User: I have two sequences and want to learn what makes a nanobody suit this target.
Target, a DUF6894 family protein from Hyphomicrobiales: MPRYYFNLVRSGEILPDSEGVDAPDDAAARRAAGDVIEEFRTLLSSQEREWEGWQLEIVDETGRVVAIIPLPKDCS
Starting nanobody, the first lead: QVQLVESGGGSVQAGGSLRLSCAASGNVSIINEMGWFRQGPGKEREGVASIIIALGVPYYTDSVKGRFTISQDNAKNTIYLQMNSLKPEDTAMYFCAGAKGISFHGPRVDLMDYWGRGTQVTVSS
Where do they meet?

Model: The target offers a greasy surface built from F6, L8 and L15 on its strands, V36, F40, L43 and L44 on its helices, and W51 and W54 in a loop. Polar and charged residues edge it, notably E19 and R49. Everything here, structures and rankings alike, comes from a model's predictions; no experiment has tested any of it. Nanobody residues are counted straight along the chain, not by an antibody scheme.

In the starting model, the nanobody's CDR2 supplies A54, L55, V57, P58 and Y59, which lie against the helices and tryptophans. Its CDR3 supplies I102, over target L8 and L15; F104, over F6, V36 and F40; and R108, in a salt bridge with E19. N32, in CDR1, touches L15.

User: Take a mutant with three swaps: N32T in CDR1, plus I52T and Y59Q in CDR2. How does it do?

Model: It is predicted to bind far worse, so the starting design remains the current lead. T32 still touches target L15, but T52 loses I52's light contact with F40, and Q59 loses Y59's contact with L43. P58 also comes away from L43. A likely reason is that smaller or more polar side chains cover this greasy helix less well, though the three swaps can't be separated.

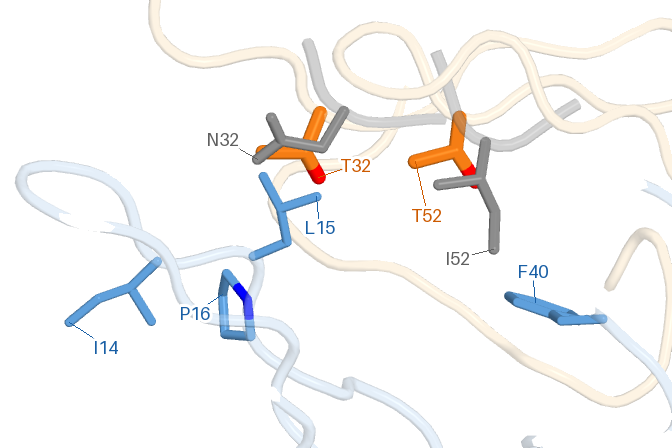
N32T and I52T near target residues I14, L15, P16 and F40, with old side chains gray, new ones orange and the target blue. Dashes in these pictures mark polar contacts in a single prediction; the text follows the consensus of the predictions, so the two can differ.

User: What about a single swap in CDR3, S103Y? S103 sits against the target's E19.

Model: This mutant is predicted to bind worse, and the lead stays put. Y103 still rests on target E19, and two backbone H-bonds appear, from L55 to R49 and from I102 to S18. Against that, the neighboring H105 loses both its H-bond to E19 and its contact there. Perhaps the bulkier tyrosine displaces H105; here the swap acts alone, so the drop belongs to it.

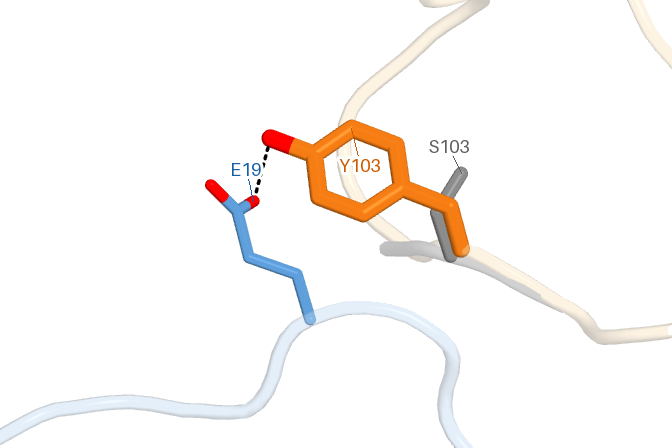
S103Y beside target residue E19.

User: Now I52M in CDR2 with F104H in CDR3. F104 lies over the target's F6, D17, V36 and F40.

Model: The pair is predicted to bind worse than the current lead, which is kept. H104 gains side-chain H-bonds to target D17 and E39 and still touches V36 and F40, but it no longer reaches F6. M52 shifts from L15 and F40 toward L43 and L44, only lightly. N32 and A54 also lose their contacts with L15 and W54. One plausible factor is that histidine is more polar than phenylalanine and suits a greasy pocket less, but I52M may share the blame.

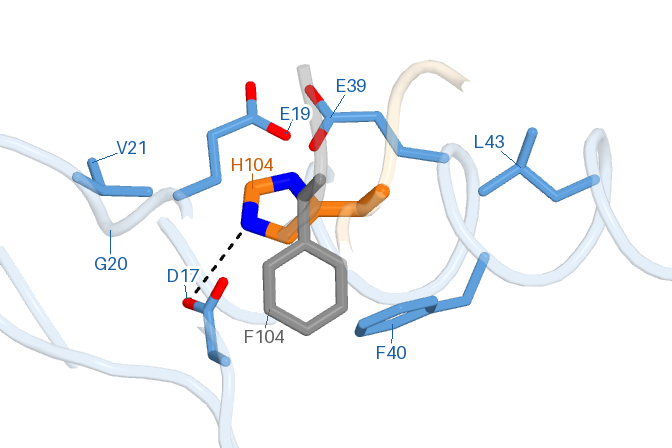
F104H among target residues D17, E19, E39, F40 and L43.

User: And N32Q in CDR1 with G56V in CDR2?

Model: Again the model expects weaker binding, and the lead is unchanged. Q32 keeps N32's contact with target L15, while V56 moves from the edge of L44 to the edge of E50. Nearby, L55 loses L8 and P58 loses L43. Valine's added bulk might disturb the loop, but the contacts don't settle which swap matters.

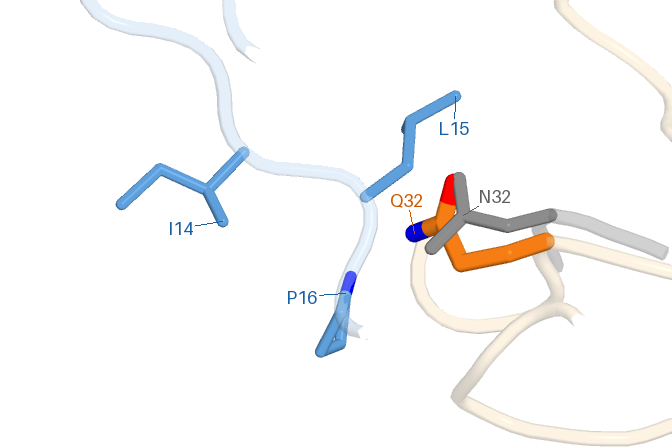
N32Q near target residues I14, L15 and P16.

User: Try I102T alone. I102 covers the target's L8 and L15, and its backbone H-bonds with P16 and S18.

Model: That one swap is predicted to bind far worse, so I102 stays. The model can't place T102 reliably, so its new contacts are unknown. Threonine is smaller and more polar than isoleucine, which probably makes it a poorer partner for two leucines.

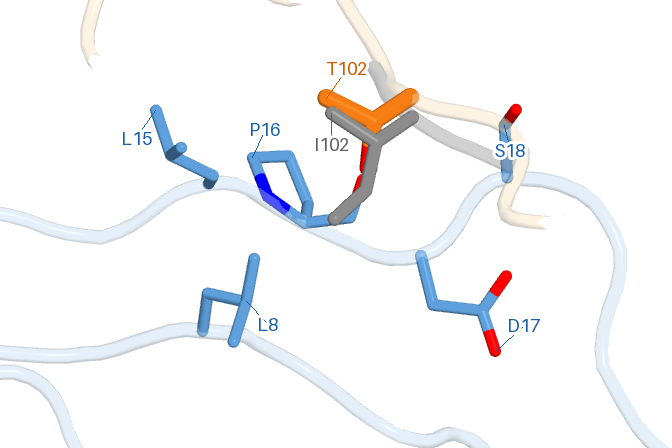
I102T facing target residues L8, L15, P16, D17 and S18.

User: Next, two CDR2 swaps: A54H, where A54 touches the target's W54, and Y59D, where Y59 touches L43.

Model: Predicted binding is far worse, and the lead holds. Neither new side chain keeps a steady contact with the target. L55 also loses L8, P58 loses L43 and F104 loses D17. New H-bonds from I102 to S18 and from S103 to E19 don't make up for this in the ranking. A charged aspartate is probably a poor match for greasy L43, but the histidine could matter as much.

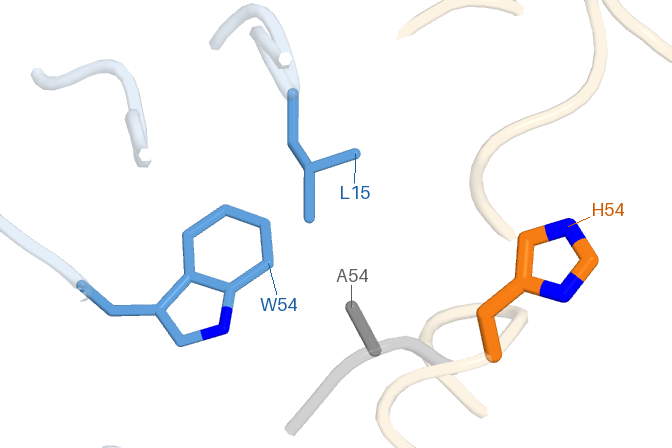
A54H near target residues L15 and W54.

User: How about two in CDR3, I102F and R108A? R108 forms the salt bridge with the target's E19.

Model: This mutant is predicted to bind worse, and the lead is not replaced. F102 actually touches more: it keeps target L8 and L15, adds P16 and D17, and retains the backbone H-bonds. A108 touches nothing steadily. The lost charge pairing with E19 is a reasonable suspect, but L55 also lets go of L8 and W51, and the swaps were not tested apart.

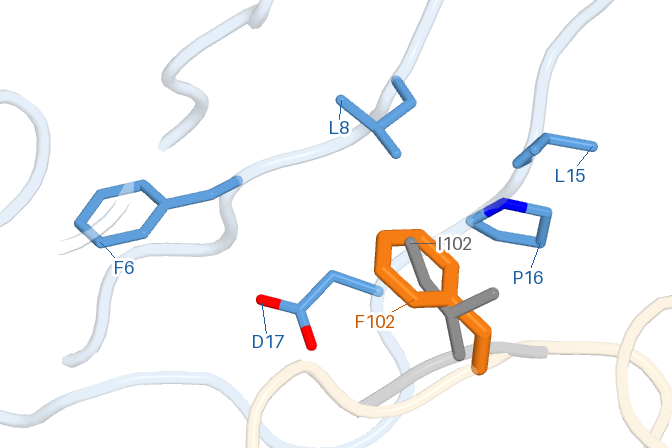
I102F against target residues F6, L8, L15, P16 and D17.

User: Then R108H by itself?

Model: It is predicted to bind better, and it becomes the current lead. H108 trades the salt bridge for an H-bond to target E19 and a contact with it. Elsewhere, V57 gains W51 but loses L44, and H105's H-bond moves from E19 to E39. Histidine can still pair with an acidic residue, but these contacts don't explain why it should outrank arginine.

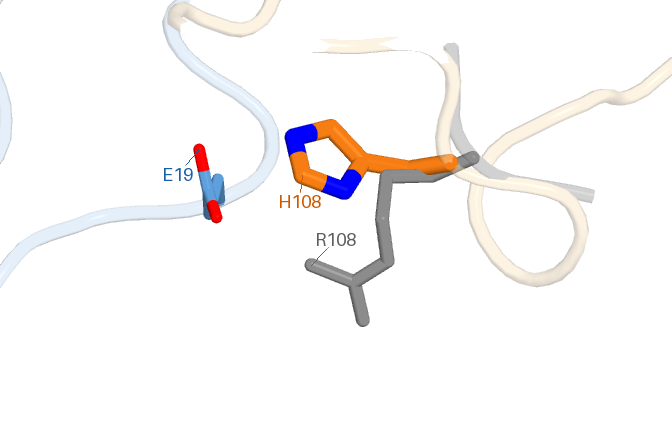
R108H beside target residue E19.

User: From that lead, combine P58T in CDR2 with F104Y and H108R in CDR3. What happens?

Model: The triple mutant is predicted to bind better still, and it takes over as lead, with arginine back at 108. T58 replaces P58's slight touch on target L43 with H-bonds to Q47 from both backbone and side chain. Y104 keeps F104's contacts with F6, L8, V36 and F40, and its side chain adds an H-bond to the backbone of F6. R108 restores the salt bridge with E19. Tyrosine's appeal is probably that it keeps the aromatic ring and adds a polar hydroxyl, though credit can't be divided among the three.

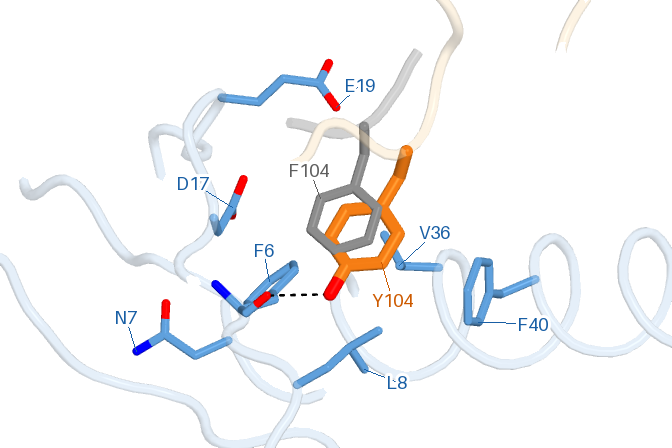
F104Y among target residues F6, L8, D17, E19, V36 and F40.

User: On this new lead, what do S103F and L111P do? L111 lies against the target's S18 and E19.

Model: Together they are predicted to bind worse, so both are dropped. F103 moves from target E19 to S18, while P111 keeps only a slight touch on S18. Y104's backbone H-bond to E19 and H105's contact with E19 also vanish. Proline is smaller than leucine and more rigid, which may cost contact here, but the phenylalanine could be at fault too.

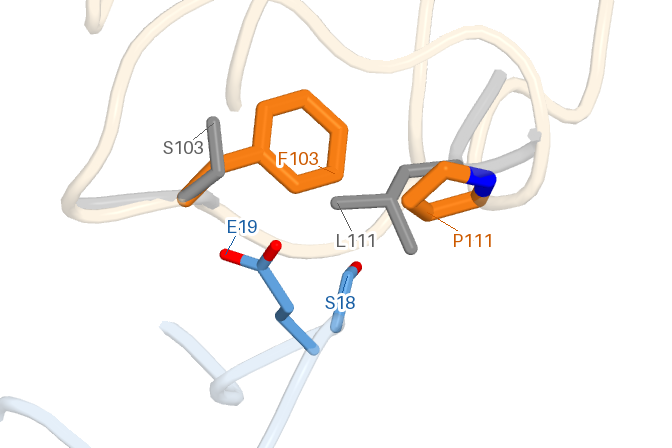
S103F and L111P near target residues S18 and E19.

User: And G56S, R108H and L111E together?

Model: This mutant ranks below the lead, with worse predicted binding, and is not carried forward. S56 keeps G56's backbone H-bond to target R49 and adds side-chain contact with it. H108, unlike in the earlier single swap, finds no steady partner. E111 still touches S18 and E19, but puts a negative charge near the negative E19. That repulsion is a likely cost, alongside the lost salt bridge.

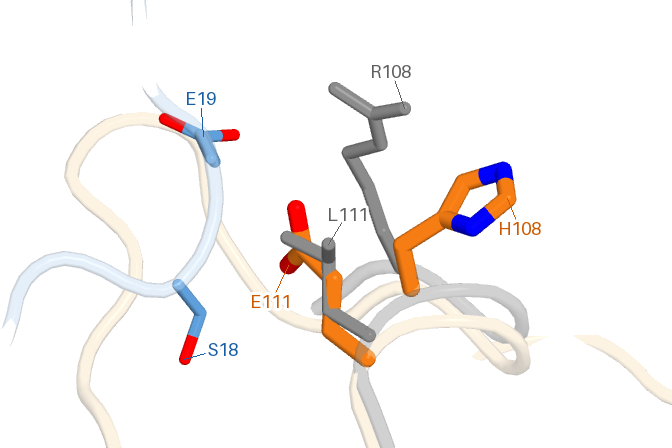
L111E and R108H near target residues S18 and E19.

User: What if I52, now touching the target's F40, becomes tyrosine: I52Y alone?

Model: The prediction is far worse binding, and isoleucine stays. Y52 still touches target F40, but Y104 loses its own contact there. The larger ring may crowd Y104 away from F40.

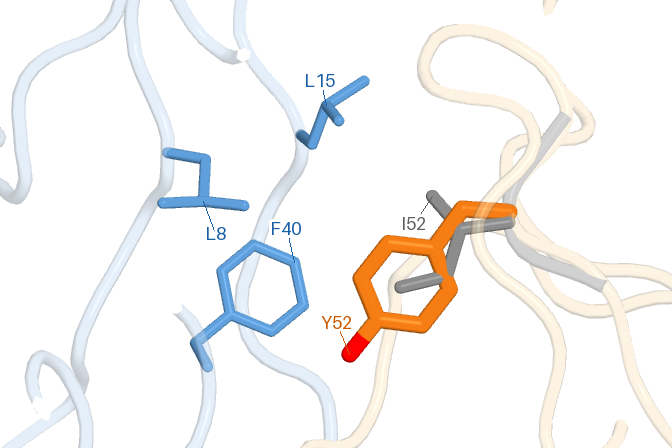
I52Y near target residues L8, L15 and F40.

User: Now G56S again, this time with D110H in CDR3. D110 has no steady contact with the target.

Model: This pair is predicted to bind better and becomes the current lead. S56 keeps the backbone H-bond to target R49 and adds side-chain contact with it, and L55 gains L44. H110, like D110, touches nothing steadily. Some contacts with E19, from Y104 and H105, are lost. Serine's small polar side chain plausibly suits R49, but the contacts don't show what H110 contributes.

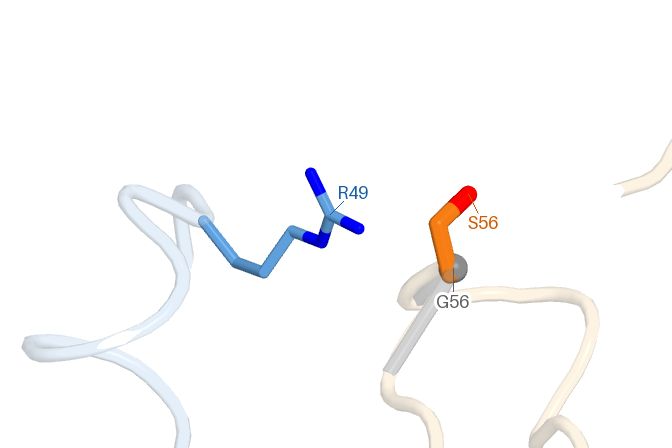
G56S beside target residue R49.

User: Next, L55G with L111R. L55 sits among the target's F40, L44, W51 and W54.

Model: Predicted binding falls far below the lead, which survives intact. Neither G55 nor R111 is placed reliably. Glycine has no side chain to fill the greasy space L55 occupied, a likely large loss, though L111R may add to it.

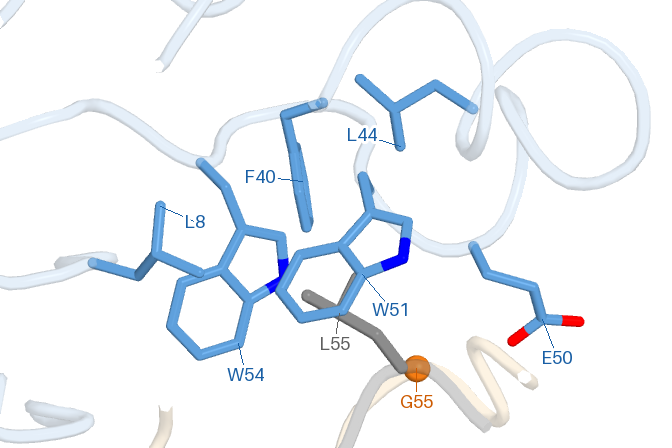
L55G among target residues L8, F40, L44, E50, W51 and W54.

User: And I52L with T58R, where T58 H-bonds to the target's Q47?

Model: The model ranks it worse than the lead, so both swaps are discarded. L52 still touches target F40. R58 keeps the backbone H-bond to Q47 but loses the side-chain one, and it brings a positive charge near the positive R49. That repulsion probably hurts, though I52L isn't cleared.

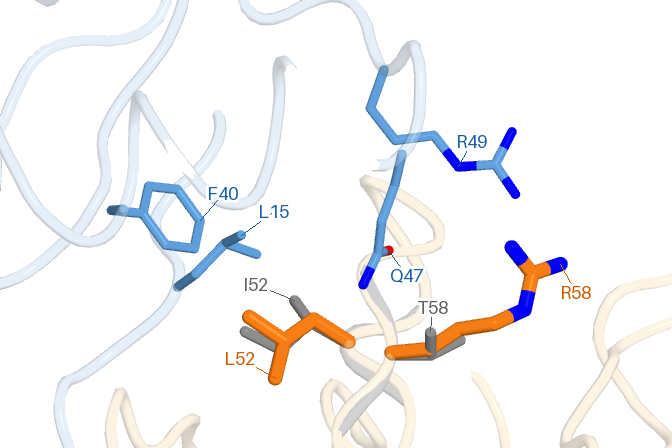
T58R and I52L near target residues L15, F40, Q47 and R49.

User: What about three in CDR3: Y104L, R108K and L111D?

Model: They are predicted to bind far worse together, and the lead keeps its place. L104 holds on to target F40 but loses F6, L8, V36 and the side-chain H-bond to F6's backbone. K108 preserves the salt bridge with E19, while D111 loses its contact with E19 and sets a like charge near it. Losing Y104's ring and hydroxyl is a probable factor, but not an isolated one.

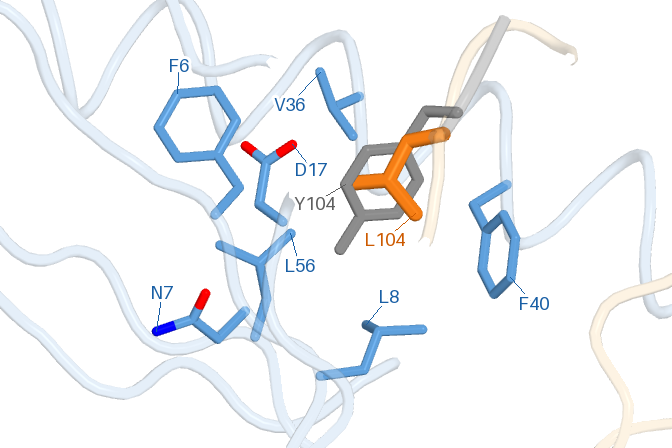
Y104L among target residues F6, L8, D17, V36, F40 and L56.

User: So which design comes out on top, and how far is it from the start?

Model: The best is the G56S and D110H mutant, which also carries P58T and F104Y. It is predicted to bind far better than the starting design, and its modelled interface is confident.
Final nanobody: QVQLVESGGGSVQAGGSLRLSCAASGNVSIINEMGWFRQGPGKEREGVASIIIALSVTYYTDSVKGRFTISQDNAKNTIYLQMNSLKPEDTAMYFCAGAKGISYHGPRVHLMDYWGRGTQVTVSS

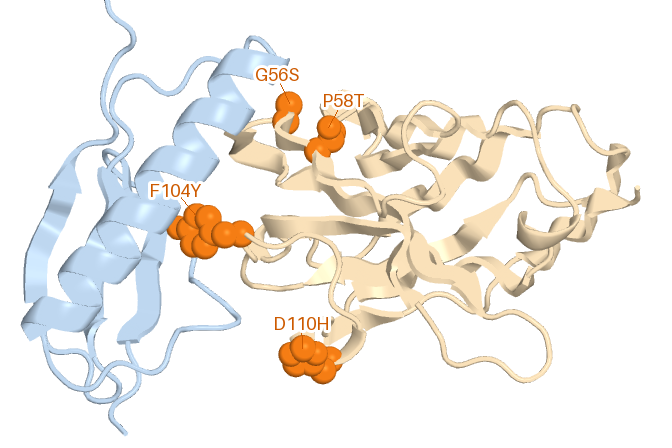
The whole final complex, with the target pale blue, the nanobody pale orange and the side chains that differ from the start shown as orange spheres.

User: What does this target want from a binder, then?

Model: The predictions favor a greasy core with a few well-placed polar contacts around it.

In CDR3, keep I102 over the target's L8 and L15; threonine alone was far worse. Position 104 favors a large aromatic ring, and tyrosine can also H-bond to F6's backbone. Histidine and leucine there both appeared in losing mutants, though never alone.

In CDR2, L55 fills the space between F40, L44 and the tryptophans, and I52 supports it at F40. Tyrosine at 52 was far worse by itself; threonine, methionine and leucine lost only in company. Small A54 and aromatic Y59 also look worth keeping, on less certain evidence.

At the edges, match polarity and charge. T58 suits Q47, and S56 suits R49, although serine appeared in both a winning and a losing mutant. R108 pairs with E19; histidine helped once, then lost its contact in another setting. S103 is best left small, since tyrosine alone was worse.

Avoid acidic side chains at 111, near E19, and a positive one at 58, near R49. Leucine at 111 outlasted every replacement, but each was tested alongside other swaps, so that lesson stays tentative.